Researcher: The target is a CdiI immunity protein domain-containing protein from Variovorax, possibly just one domain of it: MKRYELIENLTEVYFGQDYDYFGETGAEIMAEYRKACTPAELEALRVEIVDFMRSHPDLETDFPRRFERPAQPEDFGSTIREFLESVLAALK

The starting binder is a nanobody of 121 residues: QVQLQESGGGLVQPGGSLRLSCAASGFSFRIYAMSWVRQAPGEGREWVSSILASIGKTWYADSVKGRFTIARDNVKNTLYLLMDSLKSDDTAVYYCAKGNSYYDIEGFDYWGQGTQVTVSS

In silico complex, binder last:
């Protein structure tokens, strides 16, 4: 499996061009994501996000180089940092 | 180690039916889009159908809509393509693929080896 496979899946499927199949808000989309995941998968995603943020201090530059730009509902902010922090909050 | 293995291809007459299978291992189907893609001799790859199992959403290329059905079995971790009303234009090698895209082939990370479908009288 590729490094950061779960971040890639999250951004390209759940926050991709058809994100509205999952919900109108980031919180709703994350609720559908959690229904699809085991607890181990949720923890693995959390670990990937924390690792990426720690390893890449310039998120606004480095994230789009590795992943598709996520569709960002208003409740998940407008920056990559805000997006990732909102995802982490929703995993709690 | 993601592995995908297609089966169920064969020779069939026009108007006939086939069920293709793709046995998958090394990942859980639930959160990924799974797809069928076909390639006729001398042609490029053509996306056929996709399914996102977490919400039961399916997509089909216009060329197969109404004739093909994509399905999956979570217990067996197996993807299916049920093909009805087959035409000679459906002759191709059929691949299953895993990726984070519904219809953009460049977004498919892992591919099976393919199974041949031949529609001929």
């Amino acid at each position: 499996m590729k490094r950061y496979e779960l971040i890639e899946n999250l951004t390209e499927v759940y926050f991709g061009q058809d994100y509205d199949y999952f919900g109108e808000t980031g919180a709703e989309i994350m609720a559908e994501y959690r229904k699809a995941c085991t607890p181990a998968e949720l923890e693995a995603l959390r670990v990937e996000i924390v690792d990426f943020m720690r390893s890449h201090p310039d998120l606004e530059t480095d994230f789009p180089r590795r992943f598709e730009r996520p569709a960002q509902p208003e409740d998940f902010g407008s920056t990559i940092r805000e997006f990732l922090e909102s995802v982490l909050a929703a995993l709690k | 180690q993601v592995q995908l293995q297609e089966s169920g291809g064969g020779l069939v007459q026009p108007g006939g039916s086939l069920r293709l299978s793709c046995a998958a291992s090394g990942f859980s189907f639930r959160i990924y889009a799974m797809s069928w893609v076909r390639q006729a001799p001398g042609e490029g790859r053509e996306w056929v159908s996709s399914i996102l199992a977490s919400i039961g959403k399916t997509w089909y290329a216009d060329s197969v809509k109404g004739r093909f059905t994509i399905a999956r079995d979570n217990v067996k971790n197996t993807l299916y393509l049920l093909m009805d009303s087959l035409k000679s234009d459906d002759t191709a090698v059929y691949y299953c693929a895993k990726g984070n895209s519904y219809y953009d082939i460049e977004g498919f990370d892992y591919w099976g080896q393919g199974t041949q479908v031949t529609v001929s009288s």

Where do they meet?

Modeller: The site is mostly helical. The target presents acidic E5, E8, E12 and D18 alongside polar N9 and a hydrophobic patch of V13, Y14, Y21 and F22. All three of the binder's CDR loops reach it. Numbering runs sequentially along each chain, without an antibody scheme. Every structure and outcome here is a computed prediction, and none is measured.

Researcher: If the N100Y variant were made, would it lose grip on the target?

Modeller: No, its predicted grip stays about the same. In CDR3, N100 rests against the target's E8, N9 and E12. Tyrosine gives up N9, reaches K2 and E5, and hydrogen bonds to E5. The longer reach brings no net benefit, so the starting sequence remains the working design.

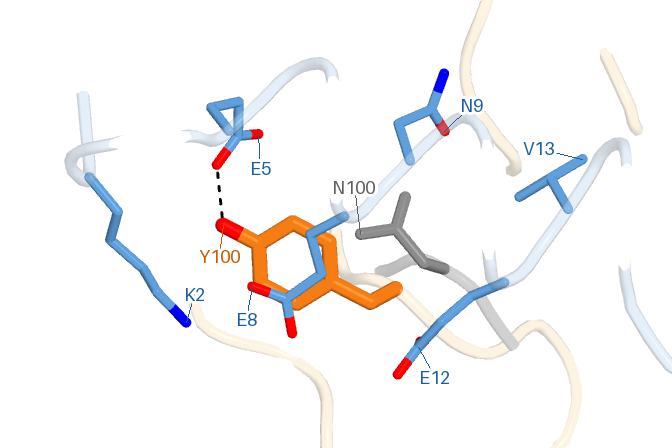
N100Y is shown with the old side chain gray, the new one orange, and target residues K2, E5, E8, N9, E12 and V13 blue. The close-ups each come from a single predicted structure, whose polar contacts are dashed; a bond that most other predictions lack is treated as absent in the text.

Researcher: Suppose someone swaps in S28Y. Is that an upgrade for binding?

Modeller: No, the prediction is more of a wash. S28 in CDR1 only grazes the target's E41, whereas tyrosine lies against L6, E41 and A44. Elsewhere, binder N100 gains a hydrogen bond to target E12 but leaves E8, and binder I31 leaves target A36. These changes may cancel, and serine stays.

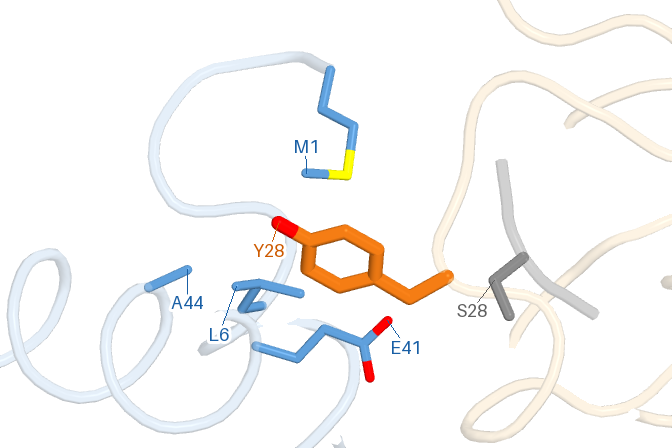
S28Y is shown with target residues M1, L6, E41 and A44.

Researcher: Would the R30I variant bind more weakly than the working design, or more strongly?

Modeller: More strongly, by prediction. R30 in CDR1 forms a salt bridge with the target's E41 and a hydrogen bond to the backbone of A36. Isoleucine trades both for nonpolar contact with A36, and neighbouring binder residue I31 gains a backbone hydrogen bond to target Y14. A compact side chain may let the loop settle better. R30I enters the working design.

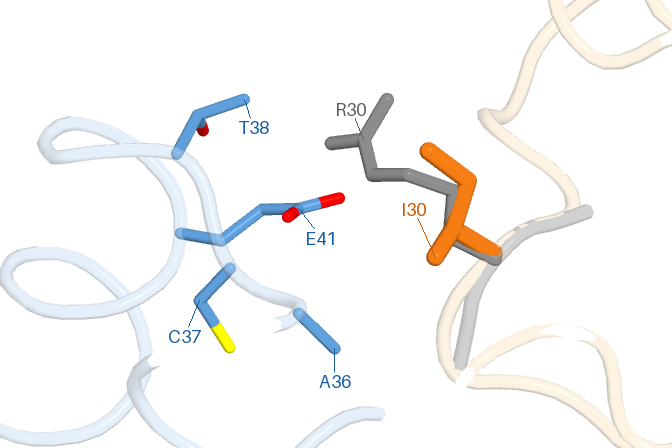
R30I is shown with target residues A36, C37, T38 and E41.

Researcher: With G26S, would the binder hold on more firmly?

Modeller: No, it is expected to hold less firmly. G26 in CDR1 has no lasting contact with the target, and serine merely brushes the target's M1. The contacts do not explain the loss, and the mutation is dropped.

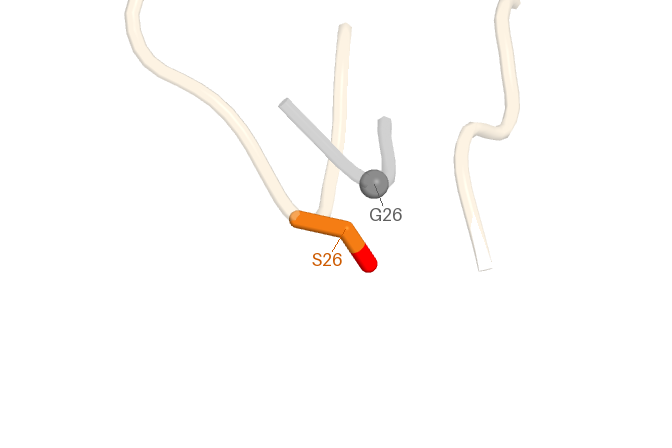
G26S is shown, with no target residue close enough to draw.

Researcher: Would the G26L variant lose grip?

Modeller: Yes, its modelled grip loosens. Neither glycine nor leucine makes a steady contact here. Since a small polar replacement and a larger nonpolar one both do worse, the loop may depend on backbone angles that glycine adopts most easily. G26 stays.

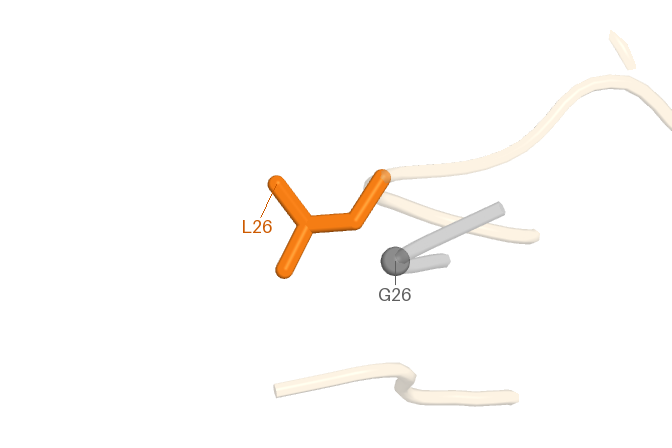
G26L is shown, with no target residue within drawing distance.

Researcher: Suppose I30L goes in. Is that an upgrade?

Modeller: No, a predicted downgrade. Leucine still touches the target's A36, but binder I31 loses both its backbone hydrogen bond and its packing with target Y14. A new hydrogen bond from binder S28 to target E41 apparently fails to compensate. Isoleucine branches nearer the backbone than leucine, so shape may matter beyond hydrophobicity. I30 is retained.

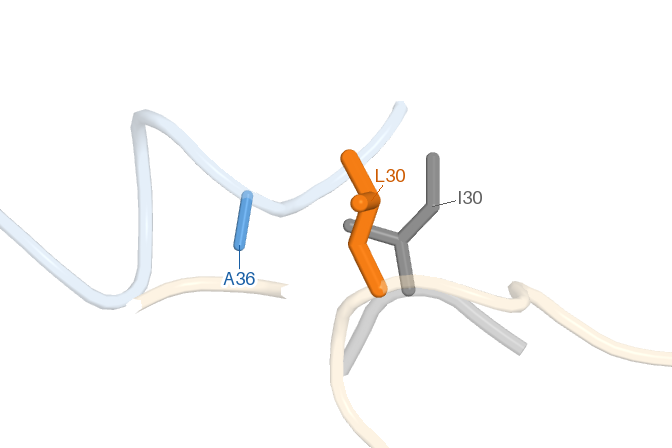
I30L is shown with target residue A36.

Researcher: Would K98Y make binding weaker or stronger?

Modeller: Far weaker, the prediction says. K98 in CDR3 forms a salt bridge with the target's E5, which neutral tyrosine cannot do. The variant has no reliable placement on the target, so its contacts are unknown. Losing the charge pair is a plausible cause, and the ring may also fit poorly. Lysine stays.

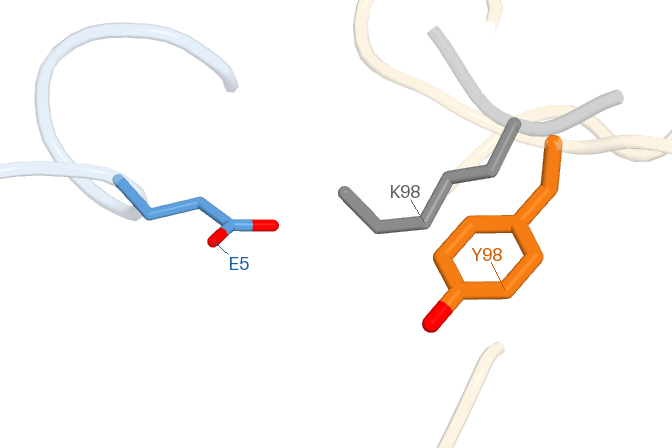
K98Y is shown with target residue E5.

Researcher: Would a binder carrying I31S hold the target more firmly?

Modeller: No, much less firmly in the model. I31 in CDR1 nestles against the target's Y14, A36 and C37 while its backbone hydrogen bonds to N9 and Y14. With serine, no dependable complex emerges. Serine has the same backbone groups, which suggests that the hydrophobic side chain is what seats this part of the loop. I31 is kept.

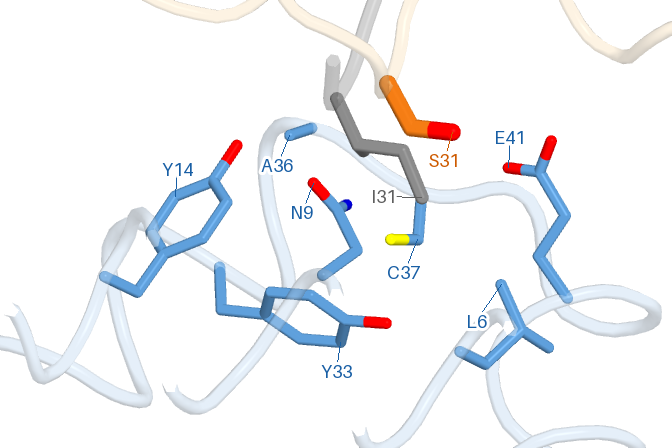
I31S is shown with target residues including N9, Y14, A36 and C37.

Researcher: If the K98D variant were made, would its grip slip?

Modeller: Yes, its predicted grip loosens greatly. Aspartate puts a negative charge where lysine pairs with the target's E5, and the bound arrangement becomes too uncertain to describe. Repulsion may contribute, but neutral tyrosine also fares badly, so the missing lysine salt bridge is the simpler shared explanation. K98 remains.

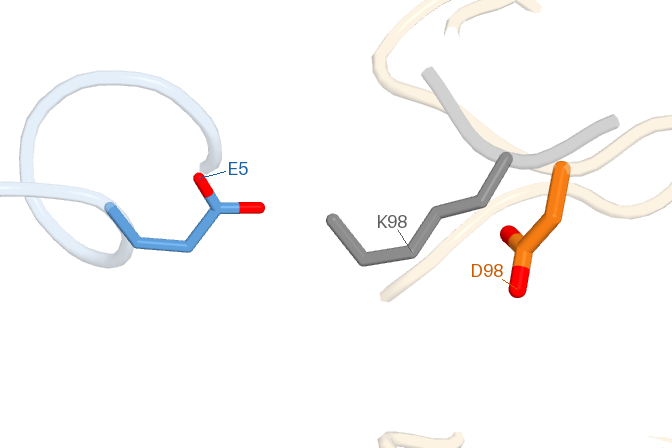
K98D is shown with target residue E5.

Researcher: Would swapping in N100R be an upgrade?

Modeller: No, a computed downgrade. In the working design, N100 lies against the target's E8 and N9 and hydrogen bonds to N9. Arginine turns to E12 and forms a salt bridge, while binder I31 loses packing with target Y14 and binder Y32 with target M1. The new charge pair seems not to repay those losses, so asparagine stays.

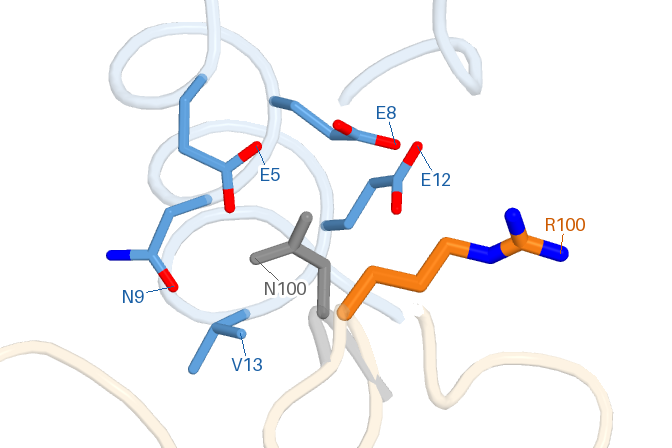
N100R is shown with target residues E5, E8, N9, E12 and V13.

Researcher: Is the S54G variant a weaker or a stronger binder than the working design?

Modeller: Weaker, as modelled. S54 in CDR2 both touches and hydrogen bonds to the target's Y14. Glycine has no side chain to do either, and binder Y32 also loses contact with target M1. The small hydroxyl appears useful here and is kept.

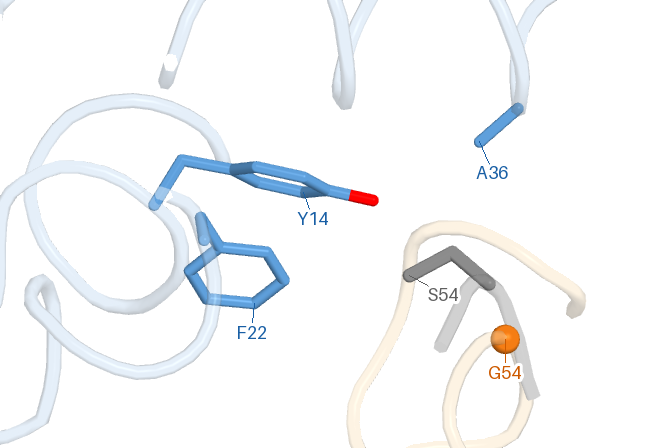
S54G is shown with target residues Y14, F22 and A36.

Researcher: Would Y102D give a firmer hold?

Modeller: No, the expected hold is far less firm. Y102 in CDR3 leans on the target's D18 and hydrogen bonds to it. The aspartate variant cannot be placed with confidence. It removes a ring and would bring one acid near another, either of which could account for the loss. Tyrosine stays.

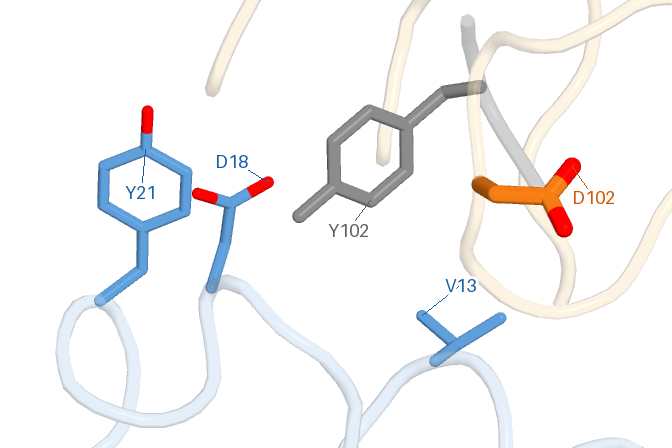
Y102D is laid onto the earlier design's pose, with target residues V13, D18 and Y21.

Researcher: Would the binder lose grip with G107K?

Modeller: No, its predicted grip tightens. G107 in CDR3 makes no persistent contact, whereas lysine reaches the target's E68 and forms a salt bridge. Binder Y103 also gains packing against target Q17, while binder I31 loses its packing with target Y14. The contacts alone cannot say whether the charge or simply replacing glycine is responsible. G107K joins R30I in the working design.

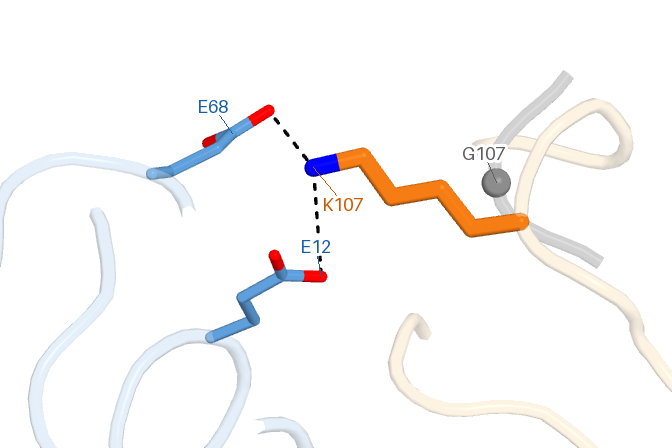
G107K is shown with target residues E12 and E68.

Researcher: Suppose someone introduces A33P. Is that an upgrade?

Modeller: Yes, a large predicted upgrade. A33 in CDR1 has no steady partner on the target, but proline sits against V13. This comes with binder L52 leaving V13 and binder Y103 losing its packing with target Q17. Proline may fill a small hydrophobic space while stiffening the loop in a suitable shape. A33P is carried forward.

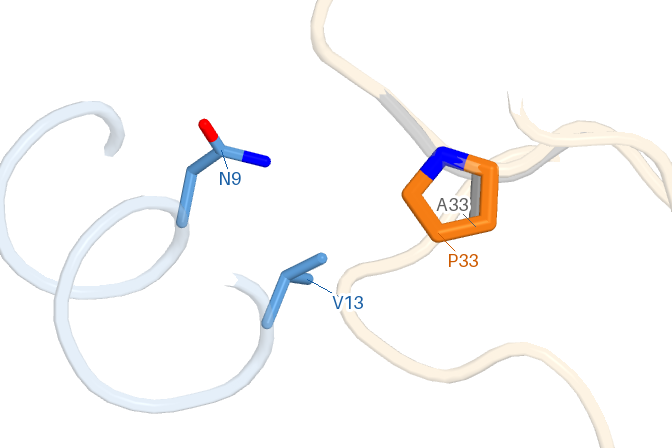
A33P is shown with target residues N9 and V13.

Researcher: Would P33K then bind more weakly or more strongly?

Modeller: Much more weakly, by prediction. Lysine abandons the target's V13 for a salt bridge with D18. Binder I31 gains packing with target N9, but hydrogen bonds disappear from binder S28, I31 and Y102 to target E41, Y14 and D18, respectively. A long charged side chain seems to unsettle a spot suited to a compact nonpolar one. Proline stays.

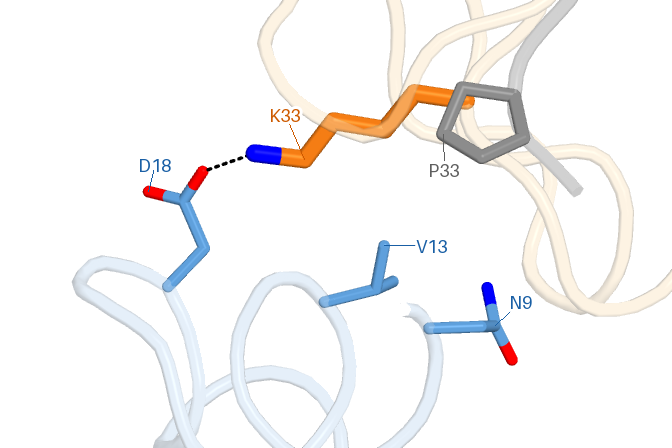
P33K is shown with target residues N9, V13 and D18.

Researcher: With Y102F, would the binder hold on more firmly?

Modeller: No, about as firmly as before in the model. Phenylalanine loses the hydrogen bond to the target's D18 but contacts V13, D18, Y21 and F22. Binder Y32 and K98 pick up target M1, while binder K107 loses the salt bridge it has with target E12 in the working design. Taken with Y102D, this suggests the ring matters more than its hydroxyl. The working design keeps Y102.

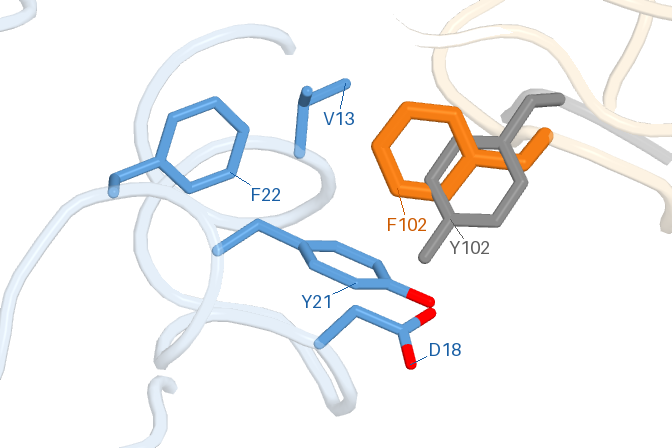
Y102F is shown with target residues V13, D18, Y21 and F22.

Researcher: If the K107E variant were made, would it lose grip?

Modeller: No, its computed grip is roughly unchanged. Lysine's salt bridges with the target's E12 and E68 give way to a like charge near both, so the contacts do not explain the tie. It cautions against crediting the G107K gain to charge; perhaps either long side chain suits the loop better than glycine. K107 stays.

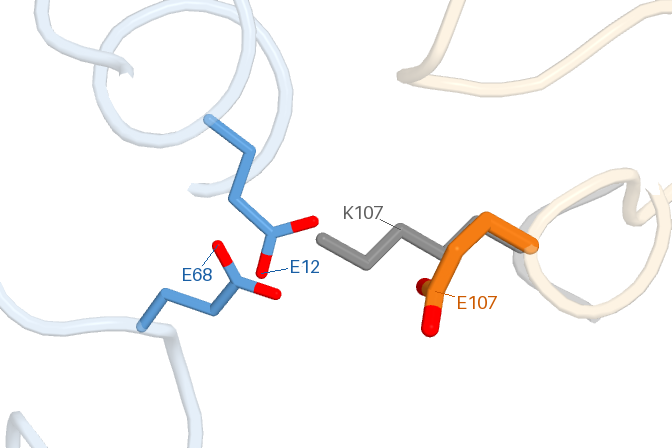
K107E is shown with target residues E12 and E68.

Researcher: Suppose I30W is swapped in. Does that upgrade binding?

Modeller: No, it is a predicted downgrade. Isoleucine rests on the target's A36, whereas tryptophan only skims Y14 and A36. Binder Y32 and Y103 gain contact with target M1 and Q17, respectively, but binder I55 loses target Y21. The bulky ring probably fits less well, again pointing to shape at this position. I30 is retained.

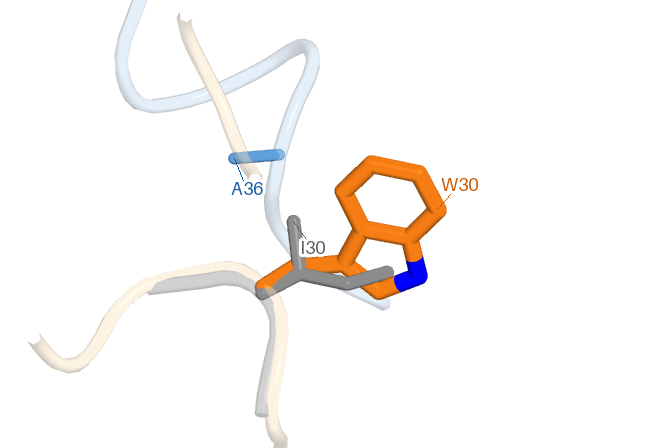
I30W is shown with target residue A36.

Researcher: Which design ranks best overall?

Modeller: The one carrying R30I, A33P and G107K, which ranks far above the start and has a confidently predicted interface: QVQLQESGGGLVQPGGSLRLSCAASGFSFIIYPMSWVRQAPGEGREWVSSILASIGKTWYADSVKGRFTIARDNVKNTLYLLMDSLKSDDTAVYYCAKGNSYYDIEKFDYWGQGTQVTVSS

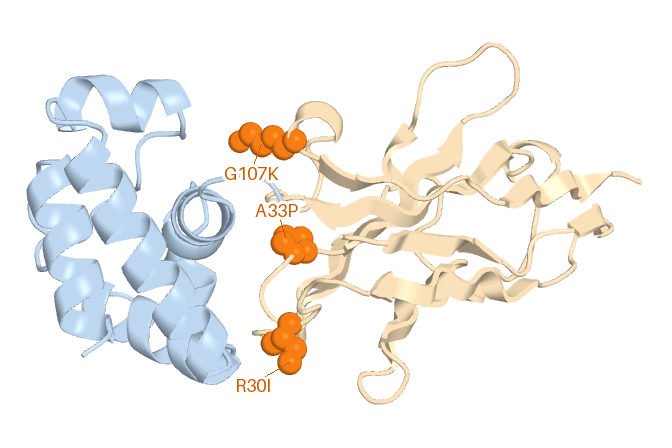
The whole final complex is shown with the target pale blue, the binder pale orange, and the side chains changed by R30I, A33P and G107K as orange spheres.

Researcher: What does this target want from a binder?

Modeller: The predictions favor closely fitting nonpolar side chains in CDR1: I30 on the target's A36, I31 on its A36 and C37, and P33 on its V13, with the backbone of I31 bonded to target N9 and Y14. In CDR2, they favor the small hydroxyl of S54 beside target Y14. Binder L52, I55, K57 and W59 cover the target's Y21 and F22, though no variant tests them.

In CDR3, they favor positive K98 opposite target E5 and an aromatic ring at 102, either tyrosine or phenylalanine, beside target D18. Binder position 100 accepts asparagine or tyrosine. At 107, lysine ranks above glycine, yet glutamate does about as well as lysine.

They disfavor replacing binder G26, trimming I31 or S54, putting arginine, leucine or tryptophan at 30, losing the lysine at 98, or placing aspartate at 102. Acidic as the site is, extra salt bridges are no guarantee: N100R and P33K each form one, lose other contacts, and are predicted to bind more weakly.